The target was the DUF866 domain containing protein from Sarcoptes scabiei.

Target sequence: MKVTALEISAILENVTDLSTYPDYDYHIQVGPLSSKNANFQTTQYQFRCTNCGSETEKAMTFNSLEKIPVMNGKSFVNLSFKCKSCSRQSTITIVEGSSSSYRAENAPSFQSIIELDCRGAEPIHFEPICPFICQSSLSKKNFTEVDLSESNWADYDDQANESVSILEFKHRFVPKSKSSK

Starting minibinder sequence: NREFPETNLRVSKRQIRVTAERLGLTEEEMRRAVRRLQREMREHGFTQADFMRAFGAAQKMLYQAAQ

Folding the sequences together gives this model.
Amino acid sequence: MKVTALEISAILENVTDLSTYPDYDYHIQVGPLSSKNANFQTTQYQFRCTNCGSETEKAMTFNSLEKIPVMNGKSFVNLSFKCKSCSRQSTITIVEGSSSSYRAENAPSFQSIIELDCRGAEPIHFEPICPFICQSSLSKKNFTEVDLSESNWADYDDQANESVSILEFKHRFVPKSKSSK
Amino acid sequence: NREFPETNLRVSKRQIRVTAERLGLTEEEMRRAVRRLQREMREHGFTQADFMRAFGAAQKMLYQAAQ
């Protein structure tokens, strides 16, 4: 069992609580094209097989609402796949309660936003499918179209009459077995 | 643009769309305004971070002027 944290880092100006959309809430907030018939995945990952080192060809997707029973229904995982090179069966499970937002109090240091229990594979890349969300630290205005694909974002908080920004966005994967790093 | 990302003063397609909607502009009008700002700031050696701050400040000014 290997738990890996996805950590992010950014310079925050007048915003806090930067996070990916929860899988459940994005469906409601994106509008009519995200109706009850749409399957939404908010992030995608790339993995490396721990048996043979082969990397997945495409970003893998999963969400907290999709549960695959294992061990005769005694437990579940969020993603199960076989390595195309060595046929190693691998599973990924989102650690319950590990989701959190990136807070201004500790910016620009890396902070964990989710933890993955990875068996047979390890994560090596992360890319959001949906925009991030954050909240103005000056008002309580929510920003739901935070696109960090260019590592930078700026907007205007019309409740506080001030601009807001997120700069130099980065991500990394950190093994959780190291409790203080 | 198709130039070097780390020296380009870029705004994402989503940011252009969202900003254009708020300001009552078409996406094409918004792209023209962004390209003008990019050109001016790139000629003076501003960083991507400086550009994004300027982009936010411009939104503030335009929104306040419309009030």

All structures and outcomes here were computed by a predictive model, and none was tested experimentally.

## Variant 1: Arg53His/Gln59His

The starting binder served as the first parent sequence, the best design so far. In its third helix, Arg53 formed a salt bridge with target Glu13 and packed against Leu167, while Gln59 only grazed target Ala154, Asp155 and Tyr156. Where Arg53His/Gln59His was introduced, predicted affinity was preserved, and the parent was kept. His53 hydrogen-bonded to Glu13, His59 stayed peripheral, and binder Gln48 gained a hydrogen bond to target Asn152. These bonds may have offset the lost salt bridge.

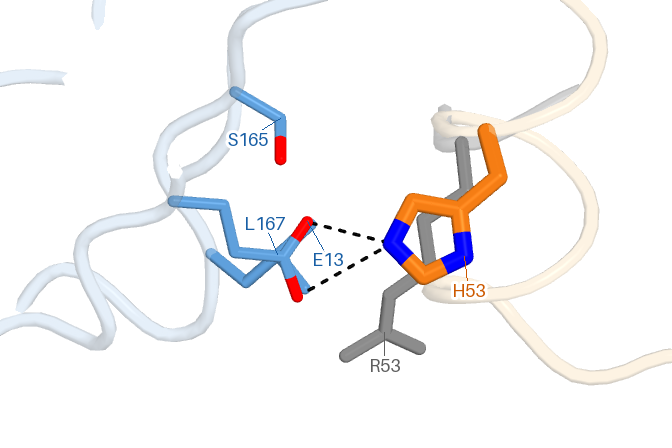
Arg53His near target Glu13 and Leu167, with the old side chain gray, the new one orange and target residues blue. In every panel, a dashed line is a polar contact in that particular model; the text counts only contacts that most of the models share.

## Variant 2: Arg14Glu/Gln59Lys

Binder Arg14, in the first helix, paired with target Glu145 and rested on Asp147, while Gln59 lay at the edge of contact. The computed verdict on Arg14Glu/Gln59Lys was a severe loss of affinity. No reliable binding arrangement emerged. Placing a negative charge beside two target carboxylates was a plausible cause, although Lys59 could have contributed.

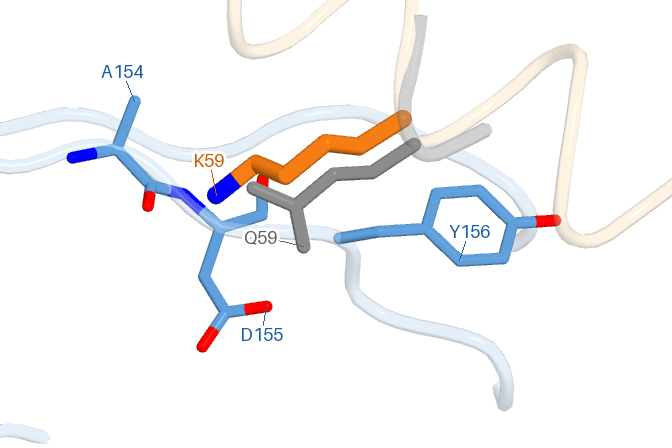
Gln59Lys beside target Ala154, Asp155 and Tyr156.

## Variant 3: Gln48Glu/Arg53Asp

Binder Gln48 leaned on target Asn152, and Arg53 reached Glu13 and Leu167. With Gln48Glu/Arg53Asp included, the binder was expected to underperform the parent badly. It could not be placed on the target with confidence. Both changes made the binder more negative against an acidic surface, and Asp53 probably turned attraction to Glu13 into repulsion.

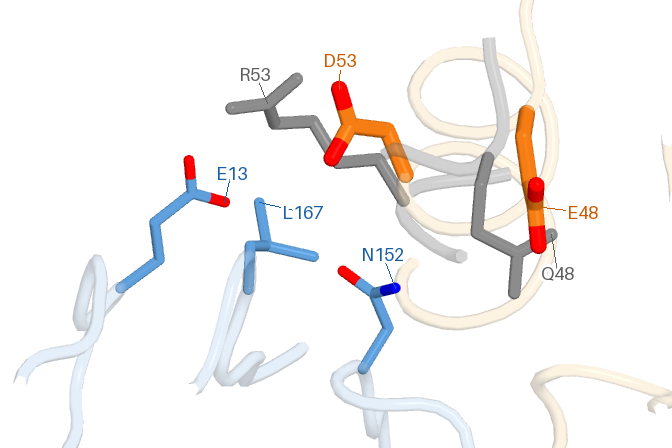
Gln48Glu/Arg53Asp overlaid on the parent pose, with target Glu13, Asn152 and Leu167.

## Variant 4: Ala49Val/Ala57Glu

In the binder's third helix, Ala49 touched target Leu167 and Ala57 just brushed Ser163. The predicted affinity of the Ala49Val/Ala57Glu variant came out ahead, and it became the parent sequence. Val49 packed against target Glu168, while Glu57 hydrogen-bonded to Ser163 despite the nearby negative charge of Glu162. The larger side chains seemed to reach surface that alanine left unused, but their contributions were not separated.

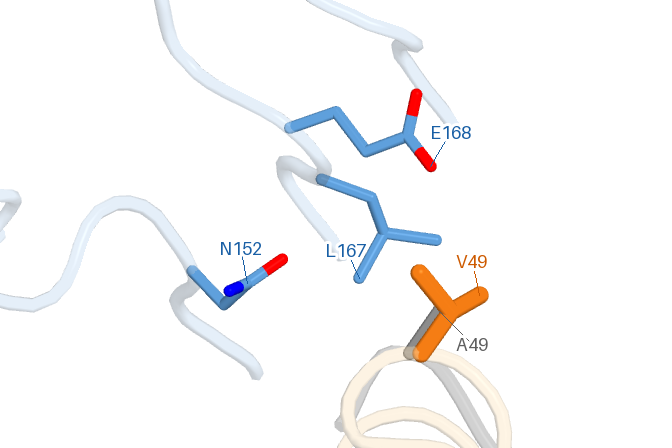
Ala49Val among target Asn152, Leu167 and Glu168.

## Variant 5: Phe55Met/Gln59Glu

Binder Phe55 scarcely met target Ala154. In the new parent, Gln59 hydrogen-bonded to the Ala154 backbone and packed on Asp155. Where Phe55Met/Gln59Glu was made, modelled affinity fell steeply. Met55 had no stable target contact, and Glu59 touched Tyr156 but sat close to the like charge of Asp155. Repulsion there could have hurt, as could losing an aromatic ring that perhaps supported the binder's own fold.

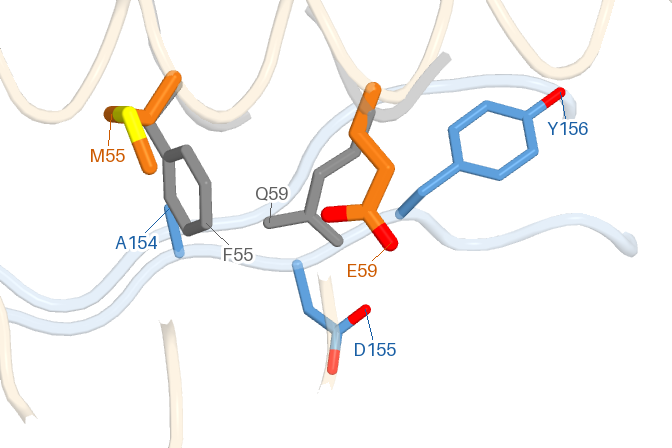
Phe55Met/Gln59Glu near target Ala154, Asp155 and Tyr156.

## Variant 6: Gln15Asn/Lys60Glu

Binder Gln15 hydrogen-bonded to the backbone of target Asn152 and Ala154 and lay against Trp153, while Lys60 packed on Tyr156. Gln15Asn/Lys60Glu was classed as strongly affinity-reducing in the prediction. Asn15 kept the Trp153 and Ala154 contacts but not the Asn152 bond. Glu60 still touched Tyr156, and binder Glu57 lost its bond to target Ser163. Reversing a charge near both Glu57 and target Glu162 may have unsettled this region.

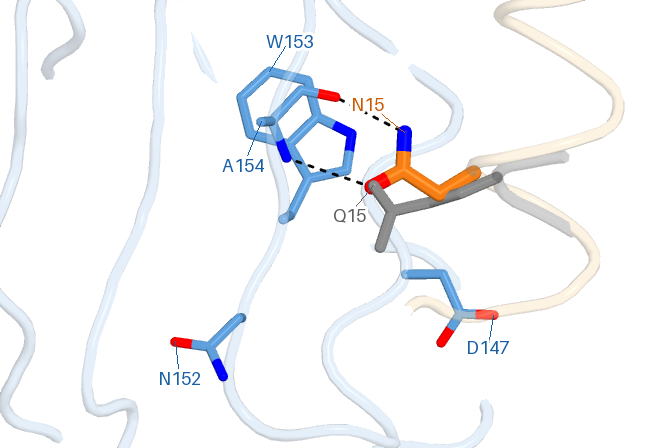
Gln15Asn with target Asp147, Asn152, Trp153 and Ala154.

## Variant 7: Gln15Tyr/Gly56Val

Binder Gln15 bonded to the target backbone on either side of Trp153, and Gly56 lay just at the surface of target Ala154, Asp155 and Ser163. Carrying Gln15Tyr/Gly56Val, the binder was predicted to trail the parent by a wide margin. No dependable complex was found. Both changes added bulk facing the same target strand, so crowding was a reasonable inference.

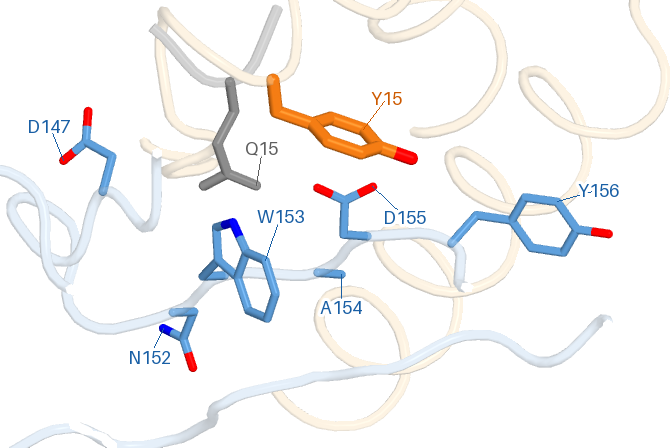
Gln15Tyr overlaid on the parent pose, beside target Asn152 through Tyr156.

## Variant 8: Gln15Asn/Arg53Lys

This pair altered binder Gln15, with its bonds to target Asn152 and Ala154, and Arg53, which contacted Glu13 and Leu167. Set against the parent, the computed affinity of Gln15Asn/Arg53Lys came out far behind. The binding pose was uncertain, leaving no contacts to explain the loss. Lysine kept the charge but may have lacked the hydrogen-bonding geometry that arginine or histidine offered Glu13; Asn15 could also have mattered.

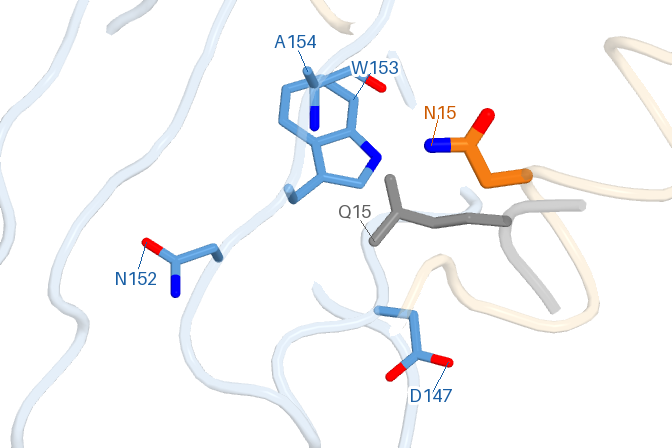
Gln15Asn overlaid on the parent pose, near target Asn152, Trp153 and Ala154.

## Variant 9: Arg14Lys/Gln59Ile

Binder Arg14 formed salt bridges with target Glu145 and Asp147 and touched Pro131, while Gln59 engaged Ala154 and Asp155. Where Arg14Lys/Gln59Ile was made, predicted affinity held about level, and the parent stayed. Lys14 retained the Glu145 salt bridge and packed on Asp147. Ile59 shifted to target Tyr156, and binder Val18 lost contact with Glu145. A positive charge at position 14 apparently sufficed, and the Gln59 hydrogen bond seemed dispensable.

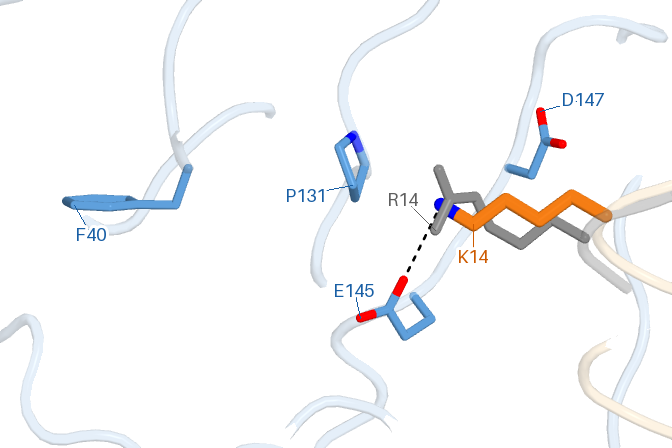
Arg14Lys among target Pro131, Glu145 and Asp147.

## Variant 10: Phe55Leu/Glu57Gln

Binder Phe55 hardly reached target Ala154, and Glu57 bonded to Ser163 beside the like-charged Glu162. The model marked Phe55Leu/Glu57Gln as sharply affinity-reducing. Gln57 kept the Ser163 bond without the repulsion, and Leu55 made no lasting target contact. The interface did not explain the drop, which again suggested a structural role for Phe55.

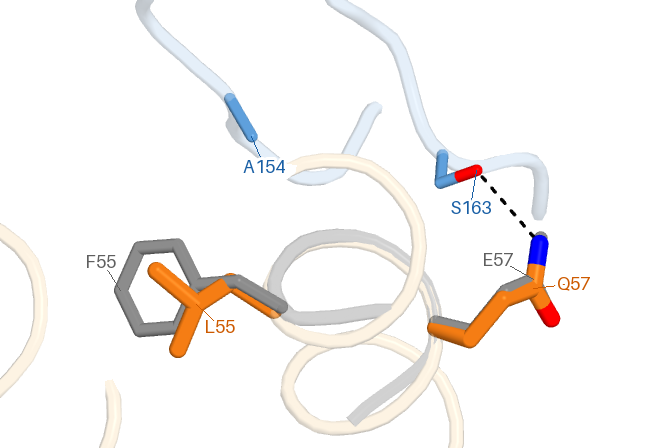
Phe55Leu/Glu57Gln near target Ala154 and Ser163.

## Variant 11: Arg10Gln/Met52Phe

Arg10, in a binder loop, paired with target Glu150, and Met52 nestled against Asn152, Trp153, Ala154 and Leu167. As long as Arg10Gln/Met52Phe was included, the binder was expected to underperform the parent. Gln10 still touched Glu150 but formed no salt bridge, and Phe52 met the same residues as methionine. The missing charge pair was the visible loss, though the rigid ring may also have fitted less well.

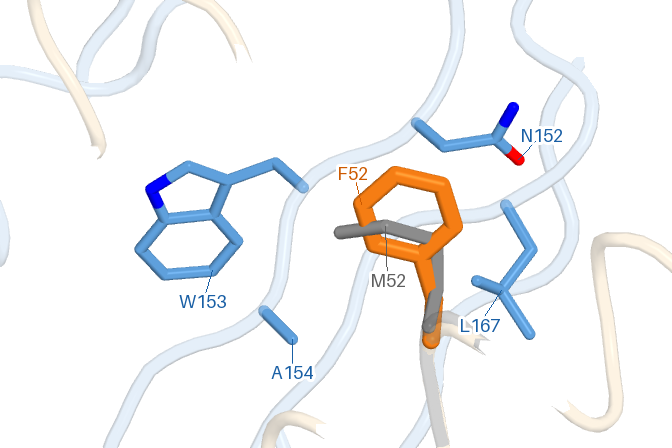
Met52Phe against target Asn152, Trp153, Ala154 and Leu167.

## Variant 12: Phe55Pro/Gln64Phe

Both binder residues had only glancing contacts, Phe55 with target Ala154 and Gln64 with Tyr156 and Asn161. The modelled affinity of the Phe55Pro/Gln64Phe variant came out far below the parent's. No trustworthy pose was obtained. Proline lacks the backbone NH that a helix needs, so it probably distorted the third helix as well as removing the aromatic ring.

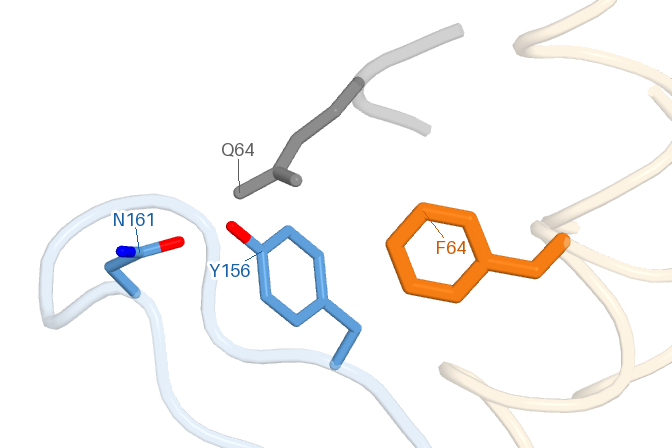
Gln64Phe overlaid on the parent pose, near target Tyr156 and Asn161.

## Variant 13: Phe55Ile/Gln64Ser

Binder Phe55 and Gln64 were again changed at their marginal contacts with target Ala154, Tyr156 and Asn161. Where Phe55Ile/Gln64Ser was made, predicted affinity dropped heavily. Ser64 gained a hydrogen bond to Asn161, and Ile55 remained peripheral. However, binder Gln15 lost its packing on target Trp153, and Gln59 lost its bond to Ala154. Such indirect losses fitted the idea that Phe55 held the helices in position, although it was never changed alone.

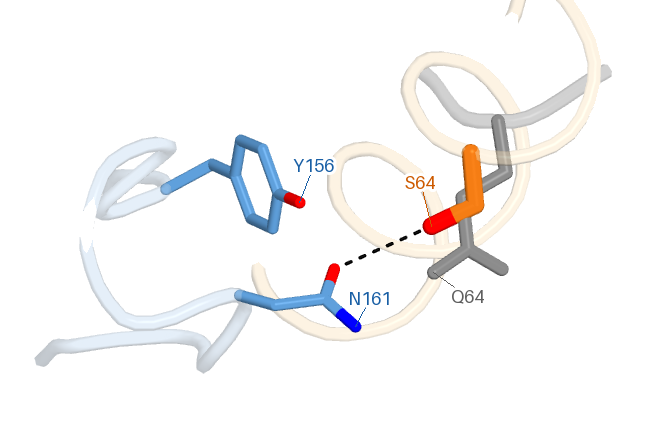
Gln64Ser beside target Tyr156 and Asn161.

## Variant 14: Arg14Gln/Arg22Trp

Binder Arg14 paired with target Glu145 and Asp147. Arg22, further along the first helix, paired with Asp155 and touched Tyr156, near the like charge of Lys141. Arg14Gln/Arg22Trp was predicted to be deeply affinity-reducing. The binder had no well-defined placement. Removing both positive charges probably deprived this helix of its electrostatic anchors, outweighing any relief near Lys141.

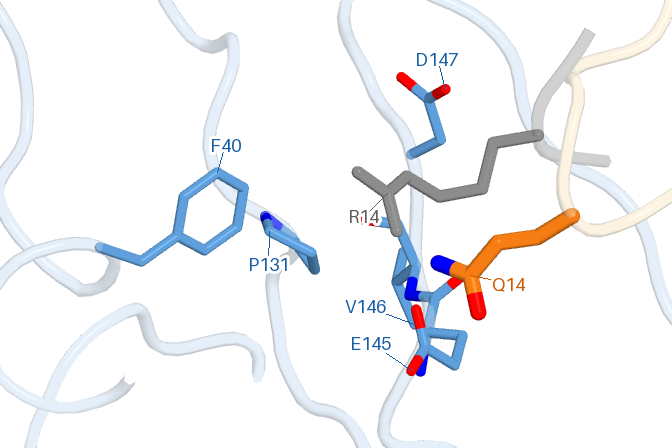
Arg14Gln overlaid on the parent pose, near target Pro131, Glu145 and Asp147.

## Variant 15: Ser12Gly/Lys60Arg

Ser12, just before the binder's first helix, hydrogen-bonded to target Asp147, and Lys60 lay on Tyr156. With Ser12Gly/Lys60Arg present, the binder was expected to fall short of the parent. Gly12 made little contact, and Arg60 packed on Tyr156 and Glu162. The backbone of binder residues 13 to 15 now bonded to Asp147, but the Arg14 salt bridge to it vanished, as did the Glu57 bond to Ser163 and Gln59 packing on Asp155. The new contacts apparently did not repay those losses.

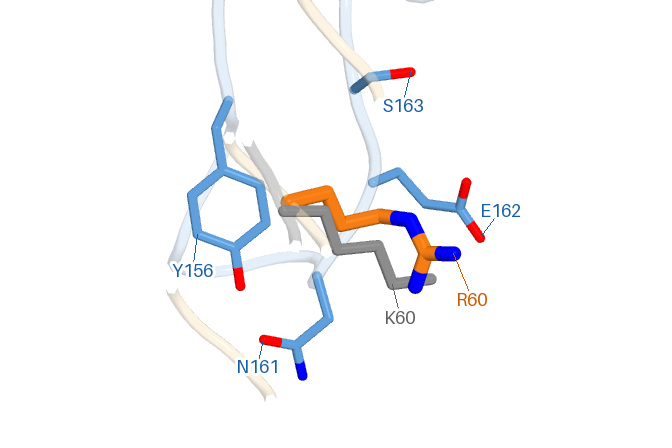
Lys60Arg among target Tyr156, Asn161, Glu162 and Ser163.

## Variant 16: Gln15Asn/Thr19Ala

Binder Gln15 contacted target Asn152, Trp153 and Ala154, whereas Thr19, one helical turn away, had no consistent target partner. The computed affinity of Gln15Asn/Thr19Ala came out ahead, making it the parent sequence. Asn15 kept the Trp153 packing and Ala154 backbone bond, Ala19 stayed clear of the target, and binder Ser12 gained packing on Asp147. Since Asn15 also appeared in two much poorer variants, the accompanying change evidently mattered. Alanine may have stabilized the helix or helped accommodate Asn15.

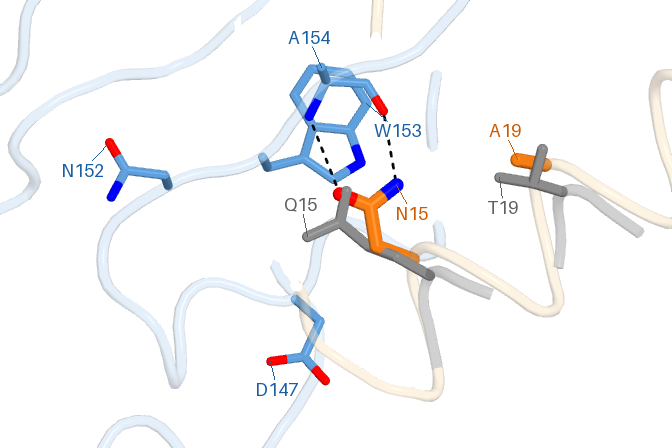
Gln15Asn/Thr19Ala with target Asp147, Asn152, Trp153 and Ala154.

## Variant 17: Asn15Phe/Tyr63Val

Binder Asn15 engaged target Trp153 and the Ala154 backbone, while Tyr63 packed on Tyr156 and Asp158. Where Asn15Phe/Tyr63Val was made, predicted affinity plunged. The binder adopted a different pose, with Phe15 on target Asp155 and Val63 out of regular contact. Phenylalanine could not supply the side-chain hydrogen bond, and valine was probably too short to replace the tyrosine ring.

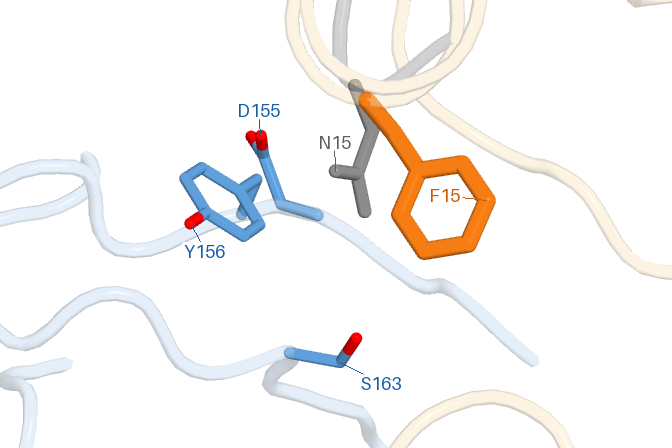
Asn15Phe near target Asp155, Tyr156 and Ser163, with the parent overlaid on the variant's pose.

## Variant 18: Arg14Phe/Arg53Val

Binder Arg14 and Arg53 formed salt bridges with target Glu145 and Glu13, respectively. The predicted effect of Arg14Phe/Arg53Val was a major reduction in affinity. No convincing complex resulted. Hydrophobic replacements probably left both carboxylates without partners, weakening the hold of two helices at once.

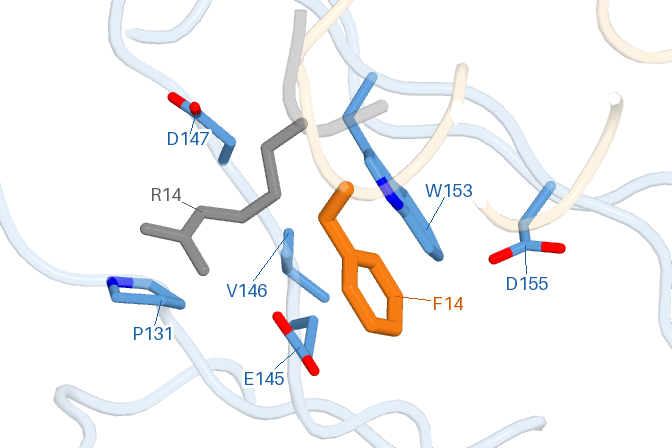
Arg14Phe overlaid on the parent pose, near target Pro131, Glu145 and Asp147.

## What the predictions favored

The best design was variant 16, carrying Gln15Asn/Thr19Ala/Ala49Val/Ala57Glu. It had a confidently modelled interface and was predicted to bind far better than the starting binder.

Final sequence: NREFPETNLRVSKRNIRVAAERLGLTEEEMRRAVRRLQREMREHGFTQVDFMRAFGEAQKMLYQAAQ

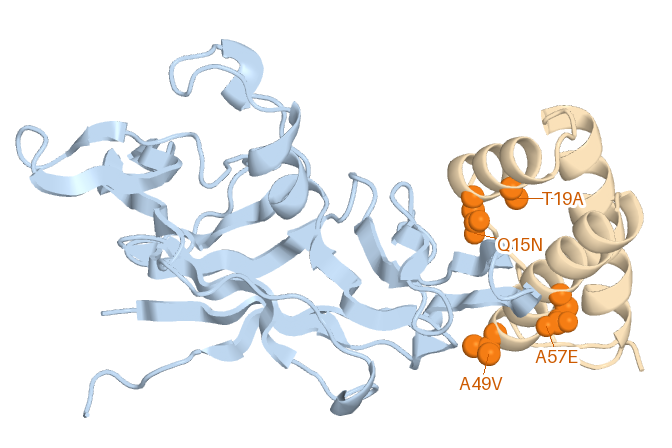
The final complex, with the target pale blue, the binder pale orange and the changed side chains as orange spheres.

The predictions favored positive binder residues facing the target's acids: Arg10 at Glu150, arginine or lysine at position 14 by Glu145, Arg22 at Asp155, and Arg53 at Glu13, where histidine was also tolerated. They favored hydrogen bonds from Ser12 to target Asp147, from an amide at position 15 to the Ala154 backbone, and from Glu57 to Ser163. Packing came from Val49 on target Glu168, Met52 around Trp153 and Leu167, and Lys60 and Tyr63 on Tyr156. Position 59 accepted glutamine, histidine or isoleucine.

Because changes came in pairs, the warnings were also inferences. The predictions argued against removing the binder's arginine anchors, placing acids at positions 14, 53, 59 or 60, adding bulk at 15 or 56, shortening Tyr63, and replacing Phe55, which seemed important despite its slight contact with the target.